# Editing an antibody against a bacterial KOW domain-containing protein

The starting design is an antibody Fv that sits with its heavy-chain CDR-H3 loop and all three light-chain CDR loops against a bacterial KOW domain-containing protein. Structures and outcomes alike are computed here, with no assay behind them.

Target: MNRILGKVDELSEKGEEISEPFIVGESVRVIDGPFNSFTGVIEEVNEEKKKLKVMVKIFGRKTPLELSFMQVEKE

Starting design: VH: QVQLVQSGAEVKKPGASVKVSCKASGYTFTDYNINWVRQAPGQGLEWMGDIDAKNGKTQYDKKFQGRVTMTRDTSISTAYMELSRLRSDDTAVYYCARLDKIEGLVVGLDVWGQGTTVTVSS VL: DIQMTQSPSFLSASVGDRVTITCRASQGIYKLLAWYQQKPEKAPKRLIYAADFLDSGVPSRFSGSGSGTEFTLTISSLQPEDFATYYCQQVYSRPYTFGQGTKLEIK

Predicted complex (target, then binder):
């Protein structure tokens, strides 16, 4: 947790254009691919590969989707 | 009773064109894409392309790009597939099928036409 | 384009057998896979959507599983009417490609 928050602060201080970092437990909306407009909750963040494990409810079942950072936006 | 009914069998010579029709009934035609899938004798299923019945937007497999044209007429709930510059290896059964979506997710082809046999022979 | 590979291409089995047909995608497709049954001179019929949801009217002996790149269709107790060719199809991205098919013969 501290490492993620520290990275956010560092990027903000450099004045770089960033989207806020993704944190486990946050709700996201899918903005690209076949699941466009679906929403789900982040269960894992892989910063190295820029991937998220997002739990999305599909037909009443919680289904884990592996999505790239660029395929989602924060709700 | 959701149904897709296709036009009858065609026999064509190489170089000709064929236009197959697919009439929908029992559902709101403009709510779904229509896919076209063909099957050569003794062979598997081959996806050719689809058309959005509402806006007419098409997407074709690159194998057929330049030879296939998919259209629709919303006033009679009918989709069409035209294949030009026919060759003997275009001999196949041509199917139209409805692209199903459940809760916004594409989930395959839930309703199929009966198929149209197109024979291309010299 | 995403290639779908089925195995086996041919399968011979007895009534009552448990049959498993596999389908592999050349890249991850999540659960965006459908299974179809086709009997001779008939249009295909969808059996399974979203990898593991059974279509209405399809007997409960049919089931699907898998996610990502590996998928299976299982018939728990083969019946004479299950003699057919089975296809998987990915619907993740266009072109919506099919596997080459598995012809199931009853011994």
């Amino acid at each position: 947790m501290n490492r993620i928050l520290g990275k956010v602060d560092e990027l903000s201080e450099k004045g770089e254009e960033i989207s806020e970092p993704f944190i486990v437990g946050e709700s996201v909306r899918v903005i690209d691919g076949p699941f466009n407009s679906f929403t789900g909750v982040i269960e894992e963040v892989n910063e190295e590969k820029k991937k998220l494990k997002v739990m999305v409810k599909i037909f009443g079942r919680k289904t884990p989707l592996e999505l790239s950072f660029m395929q989602v936006e924060k709700e | 009773q959701v149904q897709l009914v296709q036009s009858g069998a065609e026999v064509k010579k190489p170089g000709a064109s064929v236009k197959v029709s697919c009439k929908a009934s029992g559902y709101t035609f403009t709510d779904y894409n229509i896919n076209w899938v063909r099957q050569a004798p003794g062979q598997g299923l081959e996806w050719m392309g689809d058309i959005d019945a509402k806006n007419g937007k098409t997407q074709y497999d690159k194998k057929f790009q330049g030879r296939v044209t998919m259209t629709r007429d919303t006033s009679i709930s009918t989709a069409y597939m035209e294949l030009s510059r026919l060759r003997s290896d275009d001999t196949a059964v041509y199917y139209c099928a409805r692209l199903d979506k459940i809760e916004g997710l594409v989930v395959g082809l839930d309703v199929w036409g009966q198929g149209t046999t197109v024979t291309v022979s010299s | 384009d995403i290639q779908m590979t089925q195995s086996p291409s041919f399968l011979s089995a007895s009534v009552g057998d448990r049959v498993t047909i596999t389908c592999r995608a050349s890249q991850g497709i999540y659960k965006l896979l459908a299974w179809y049954q086709q009997k001779p001179e008939k249009a295909p019929k969808r059996l399974i959507y979203a990898a593991d949801f059974l279509d209405s009217g399809v007997p409960s002996r049919f089931s699907g599983s898998g996610s990502g790149t590996e998928f299976t269709l299982t018939i728990s107790s083969l019946q004479p009417e299950d003699f057919a060719t089975y296809y998987c199809q990915q619907v993740y991205s266009r072109p919506y490609t099919f596997g080459q098919g598995t012809k199931l013969e009853i011994k």

H: and L: mark the binder's heavy and light chains, and target residues have no prefix. Numbering is sequential along each chain.

Target F59 is surrounded by H:I102, H:E103, H:L105, H:V107, L:Y49, L:A50 and L:F53. Target F35 meets H:L105, L:Y30 and L:L32, while P34 meets L:L32 and L:Y92. L:Y30 also hydrogen-bonds to the backbone of E66, and L:D52 forms a salt bridge with R61. This design is the first running best.

## Design 1: L:Y30W

L:Y30, in CDR-L1, lies against F35, L65, E66 and L67. Claim: tryptophan here gives a better predicted binder than the running best. Agree or disagree?

Result: Disagree; it is predicted to bind worse. Tryptophan keeps F35 and L65 but trades E66 and L67 for I58 and T63. Losing the E66 hydrogen bond may be the cost, even though H:E103 gains one to the backbone of F59.

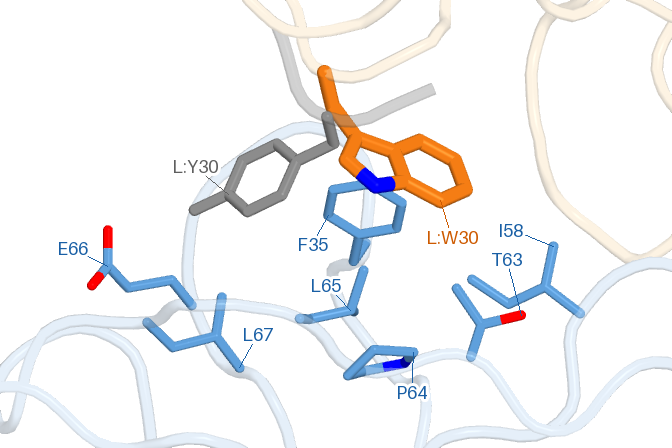
L:Y30W near F35, L65 and E66, with the old side chain gray, the new one orange and target residues blue. Throughout, dashed lines are the polar contacts of just the one model drawn; some don't hold up in repeat predictions, and the text doesn't count them.

## Design 2: L:L32K/L:F53L/L:Y92F

L:L32 (CDR-L1) touches P34 and F35, L:F53 (CDR-L2) touches F59 and R61, and L:Y92 (CDR-L3) touches P34. How should this variant rank against the running best?

Result: Far below it in predicted binding, with no reliable placement on the target. A charged lysine against nonpolar P34 and F35 is a plausible cause, though the edits came together.

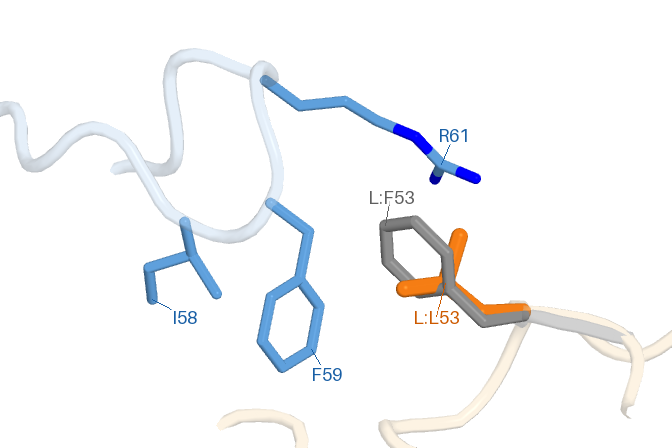
L:F53L near I58, F59 and R61, with the variant laid onto the earlier design's pose.

## Design 3: H:L105V

H:L105, in CDR-H3, rests against F35 and F59. Could you help me check whether the shorter valine makes a better binder than the running best?

Result: No, they are predicted to be on par, so leucine stays. Valine keeps both contacts and adds F38, suggesting that either aliphatic side chain suits these rings.

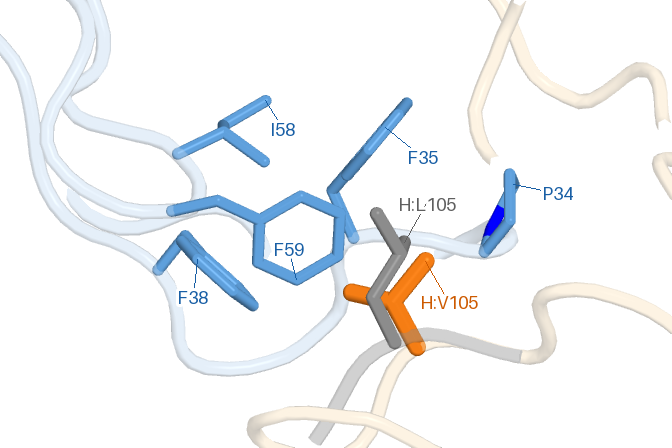
H:L105V among target F35, F38 and F59.

## Design 4: L:F53L

The ring of L:F53 contacts F59 and R61. Claim: changing it alone to leucine improves predicted binding. Agree or disagree?

Result: Agree, it is predicted to bind better, and L:F53L joins the running best. Leucine keeps F59 and lets go of R61. A smaller side chain may fit more easily beside F59, although the contacts alone do not explain the gain. The loss in design 2 therefore probably involves its other edits.

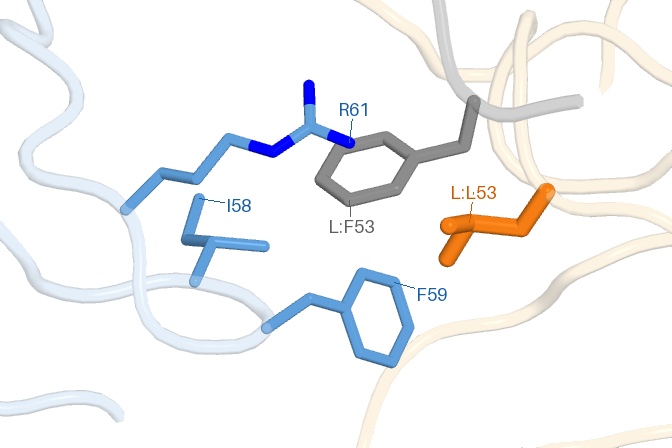
L:F53L beside target I58, F59 and R61.

## Design 5: H:G104V/H:L105W/L:Y92W

In the running best, H:G104 grazes F38, H:L105 contacts F35, F38 and F59, and L:Y92 meets P34. Where should a variant that enlarges all three rank?

Result: Far below the running best in predicted binding. No dependable pose emerges, perhaps because the added bulk crowds the target's aromatic patch.

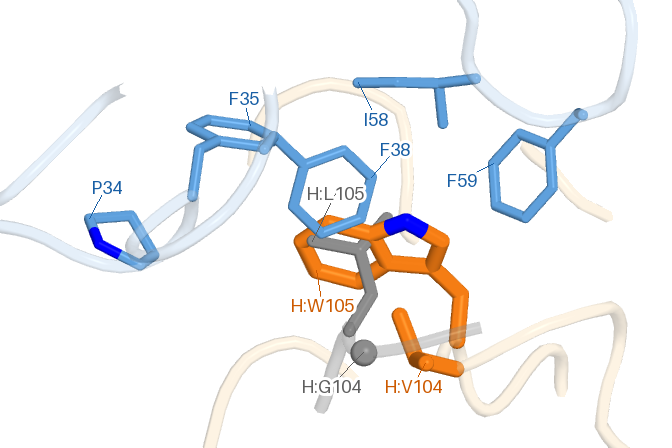
H:G104V and H:L105W near target F35, F38 and F59.

## Design 6: L:Y30L/L:L32I/L:D52I

L:Y30 touches F35 and L65 and bonds to the E66 backbone, L:L32 covers P34 and F35, and L:D52 (CDR-L2) pairs with R61. Would you expect this aliphatic trio to beat the running best?

Result: No, it is a far poorer binder in prediction, and its placement is uncertain. These side chains can form neither the hydrogen bond nor the salt bridge, which likely contributes.

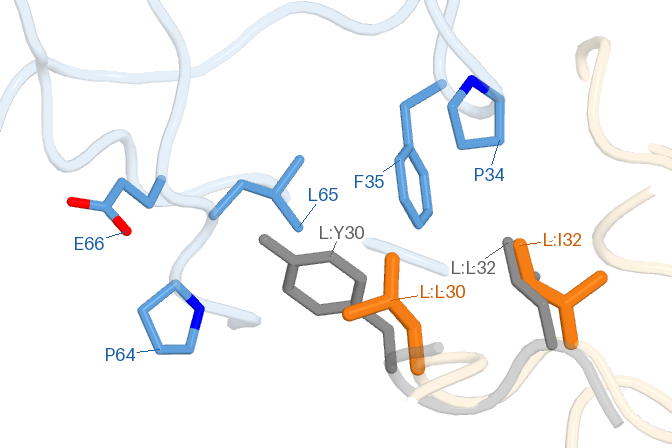
L:Y30L and L:L32I near target P34, F35, L65 and E66.

## Design 7: L:Y30F/L:D52Y/L:Y92V

L:Y30 bonds to the E66 backbone, L:D52 balances the charge of R61, and L:Y92 leans on P34. Claim: this variant betters the running best in predicted binding. Agree or disagree?

Result: Disagree; it is predicted to bind far worse. L:F30 still meets F35 and L65, L:Y52 lies against R61, and L:V92 keeps P34. The hydrogen bond and salt bridge are gone, however, which suggests that packing does not replace them.

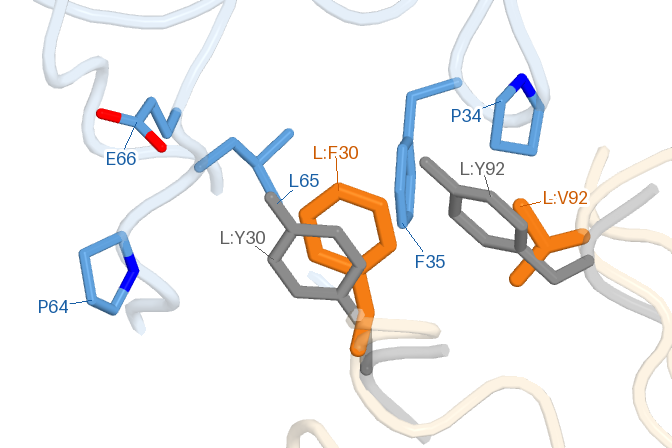
L:Y30F and L:Y92V near target P34, F35, L65 and E66.

## Design 8: L:Y30M/L:D52Q/L:Y92L

The same partners of E66, R61 and P34 now become methionine, glutamine and leucine. How should this variant rank against the running best?

Result: Far below it in predicted binding, without a trustworthy pose. Methionine has no hydroxyl and glutamine no charge, so the same polar losses may be responsible.

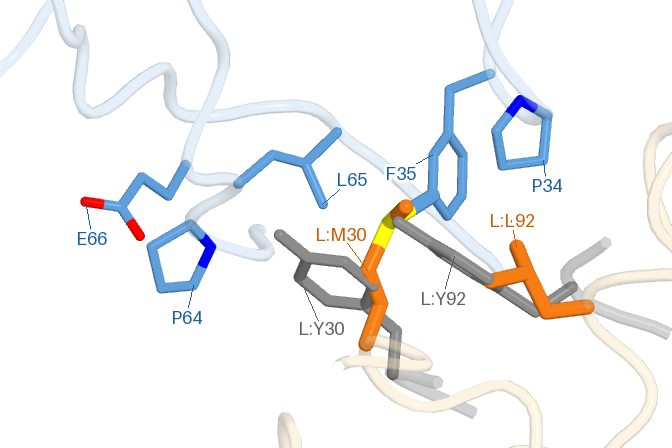
L:Y30M and L:Y92L near target P34, F35, L65 and E66.

## Design 9: H:G104M/H:L105W/L:A50F

H:G104 brushes F38, H:L105 sits among F35, F38 and F59, and L:A50 (CDR-L2) touches F59. Can you tell me whether larger residues here make a better binder?

Result: No, predicted binding is far poorer, and the complex cannot be modelled with confidence. F59 is already closely surrounded, so extra rings may leave it too little room.

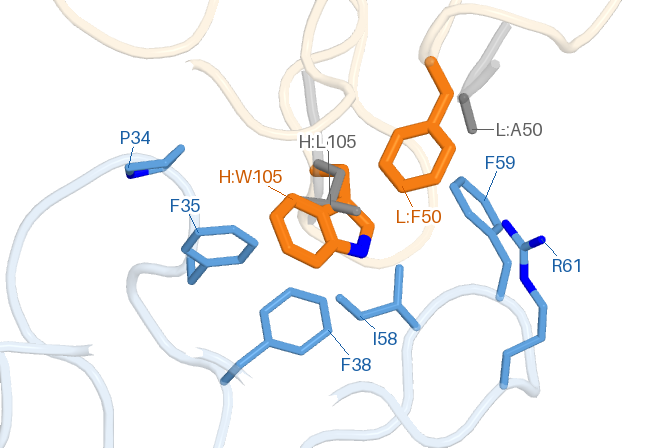
H:L105W and L:A50F around target F35, F38 and F59.

## Design 10: L:K31S

L:K31, in CDR-L1, holds its positive charge close to that of R61. Claim: neutral serine gives a better predicted binder. Agree or disagree?

Result: Disagree; predicted binding is about equal, and lysine stays. Serine makes no consistent contact with the target. Removing the like charge is apparently not enough by itself.

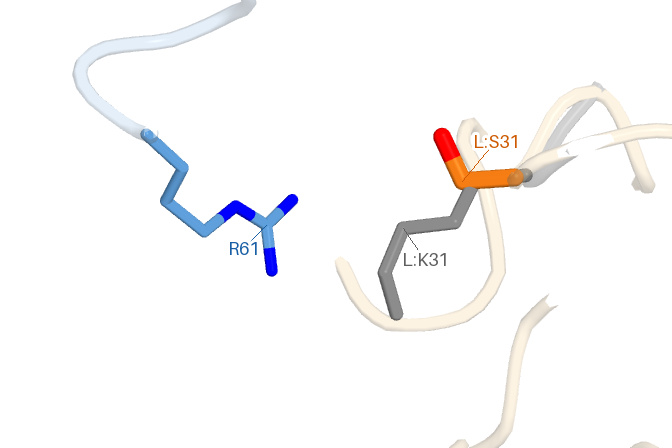
L:K31S beside target R61.

## Design 11: L:Y30I

L:Y30 lays its ring against F35 and L65 and hydrogen-bonds to the E66 backbone. Where should isoleucine rank against the running best?

Result: Far below it in predicted binding. Isoleucine still touches F35 and L65 but loses the hydrogen bond. Tryptophan also loses that bond in design 1, with a smaller drop, so both the bond and a broad aromatic surface probably matter.

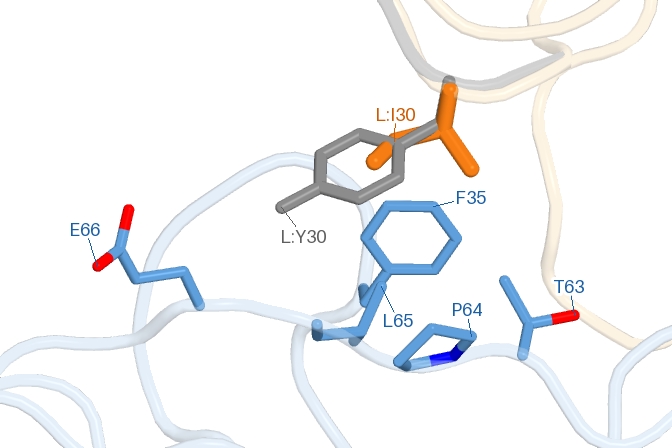
L:Y30I near target F35, L65 and E66.

## Design 12: H:I102F/H:E103Y/H:L105I

All three original CDR-H3 residues contact F59, and H:L105 also reaches F35 and F38. Could you check whether this more aromatic loop beats the running best?

Result: No, it is predicted to be a far poorer binder, with no reliable pose. The new rings may distort the pocket around F59, but no single edit can be blamed.

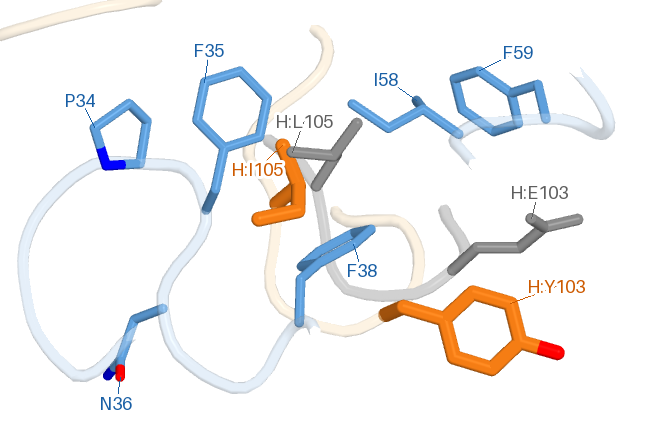
H:E103Y and H:L105I near F35, F38 and F59, with the variant laid onto the earlier design's pose.

## Design 13: H:I102V/H:L105Y/L:L53Q

H:I102, H:L105 and L:L53 all offer nonpolar surface to F59, with H:L105 also meeting F35 and F38. Claim: this variant improves predicted binding. Agree or disagree?

Result: Disagree; it is predicted to bind far worse, and its position is unresolved. Trimming one side chain and adding polar groups to the others may spoil the hydrophobic enclosure.

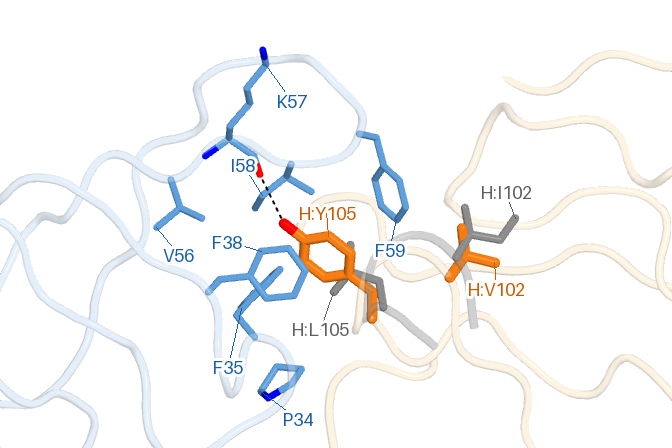
H:I102V and H:L105Y near target F35, F38 and F59.

## Design 14: H:N33Y/H:D52N/L:K31M

H:N33 (CDR-H1) and H:D52 (CDR-H2) have no lasting target contact, while L:K31 sits near the like-charged R61. How should this variant rank against the running best?

Result: Above it in predicted binding, and all three edits are carried forward. L:M31 settles against F35 and I58, while neither heavy-chain replacement steadily touches the target. Methionine removes the charge, as serine does, but also adds nonpolar contact. That is a likely source of the gain, though indirect help from the heavy-chain edits cannot be excluded.

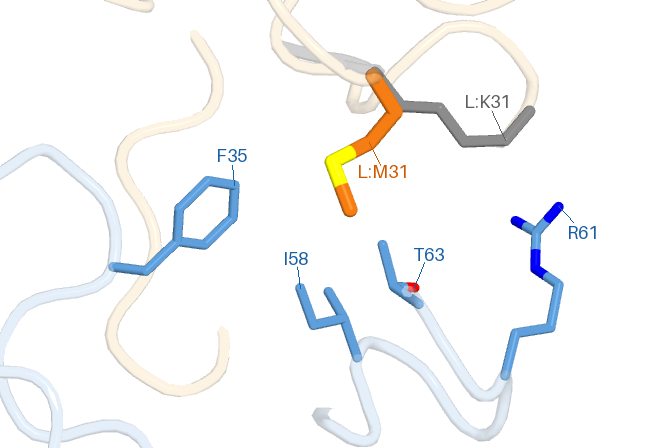
L:K31M near target F35, I58 and R61.

## Design 15: H:E103M/H:L105Y/L:L32M

H:E103 lies along F59, H:L105 contacts F35, F38 and F59, and L:L32 covers P34 and F35. In your judgment, is this variant a better binder than the running best?

Result: No, it is expected to be far poorer, and no convincing pose is found. As in design 13, tyrosine may be too large a replacement for H:L105, though the other edits could also hurt.

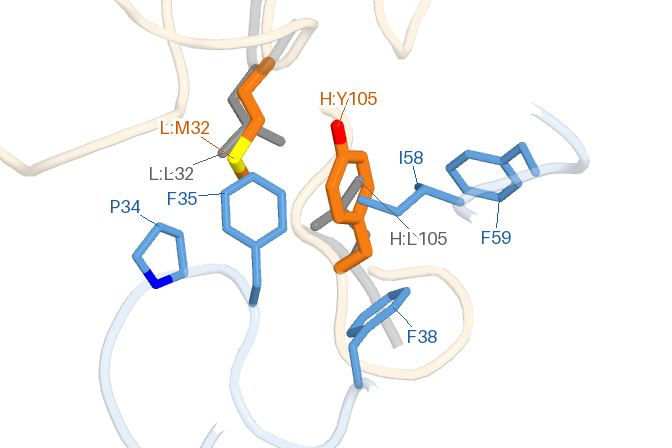
H:L105Y and L:L32M near target P34, F35, F38 and F59.

## Design 16: H:G104F/H:L105W/L:M31Y

H:G104 only just reaches F38, H:L105 meets F35, F38 and F59, and L:M31 touches F35 and I58. Claim: aromatic residues at all three improve predicted binding. Agree or disagree?

Result: Disagree; it is predicted to bind far worse, with its placement in doubt. Crowding is again plausible, as is a loss of the backbone freedom that glycine gives CDR-H3.

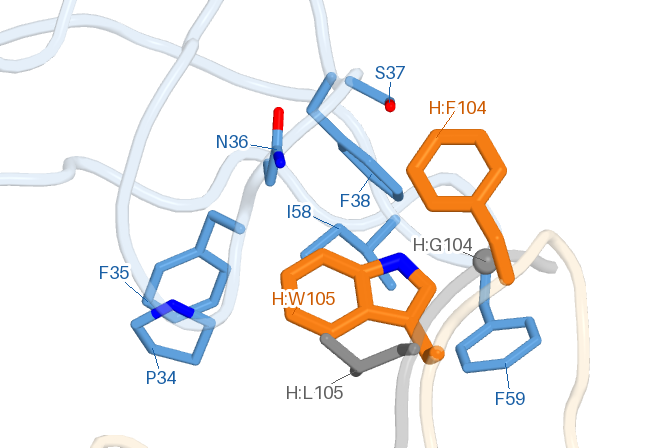
H:G104F and H:L105W near target F35, F38 and F59.

## Design 17: L:L53I

L:L53 rests on F59, and isoleucine is the same size with different branching. Where should this variant rank?

Result: Level with the running best in predicted binding, so leucine stays. Isoleucine keeps the F59 contact, suggesting that branching matters little here.

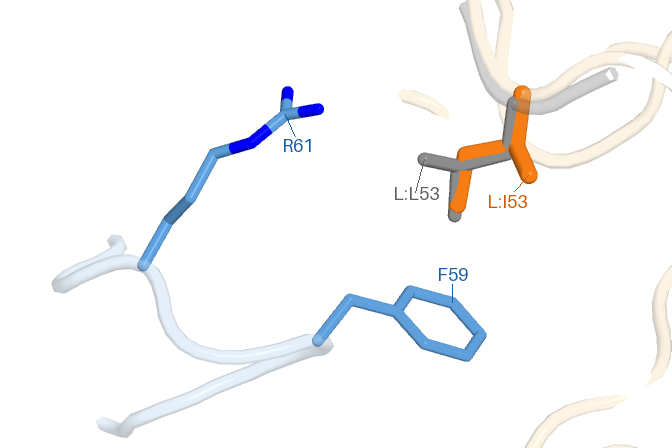
L:L53I beside target F59 and R61.

## Design 18: H:I102L

H:I102 touches F59 from CDR-H3. Could you help me decide whether the reverse swap, isoleucine to leucine, beats the running best?

Result: No, it is predicted to be a poorer binder. Leucine still touches F59, so the contacts do not explain the loss. Branching next to the backbone may help shape this loop.

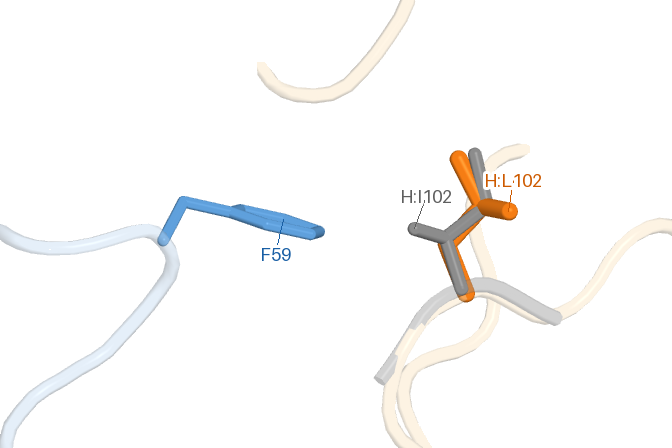
H:I102L beside target F59.

## The final design and what the target wants

The overall best is design 14, which carries H:N33Y/H:D52N/L:K31M/L:F53L. It is predicted to bind far better than the starting design, and its interface is modelled with confidence.

Final design: VH: QVQLVQSGAEVKKPGASVKVSCKASGYTFTDYYINWVRQAPGQGLEWMGDINAKNGKTQYDKKFQGRVTMTRDTSISTAYMELSRLRSDDTAVYYCARLDKIEGLVVGLDVWGQGTTVTVSS VL: DIQMTQSPSFLSASVGDRVTITCRASQGIYMLLAWYQQKPEKAPKRLIYAADLLDSGVPSRFSGSGSGTEFTLTISSLQPEDFATYYCQQVYSRPYTFGQGTKLEIK

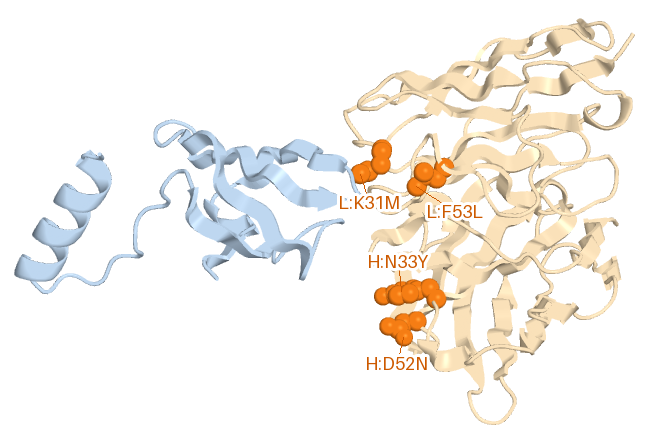
The whole final complex, with the target pale blue, the binder pale orange and side chains that differ from the start as orange spheres.

The predictions favor a snug, largely nonpolar enclosure for target F59. They prefer isoleucine to leucine at H:102, accept leucine or valine at H:105, and favor leucine or isoleucine at L:53. H:E103, H:V107, L:Y49 and L:A50 complete the pocket, though none is varied alone.

Around P34, F35 and I58, they favor keeping L:L32 and L:Y92, probably helped by methionine at L:31. Tyrosine at L:30 is the best-supported polar anchor, with its bond to the E66 backbone. The salt bridge from L:D52 to R61 also looks worth keeping, on the evidence of combined edits.

The predictions disfavor giving up those polar contacts for packing alone. They also disfavor added bulk in CDR-H3: every design with a new aromatic residue between H:102 and H:105 fares far worse, although always alongside other edits.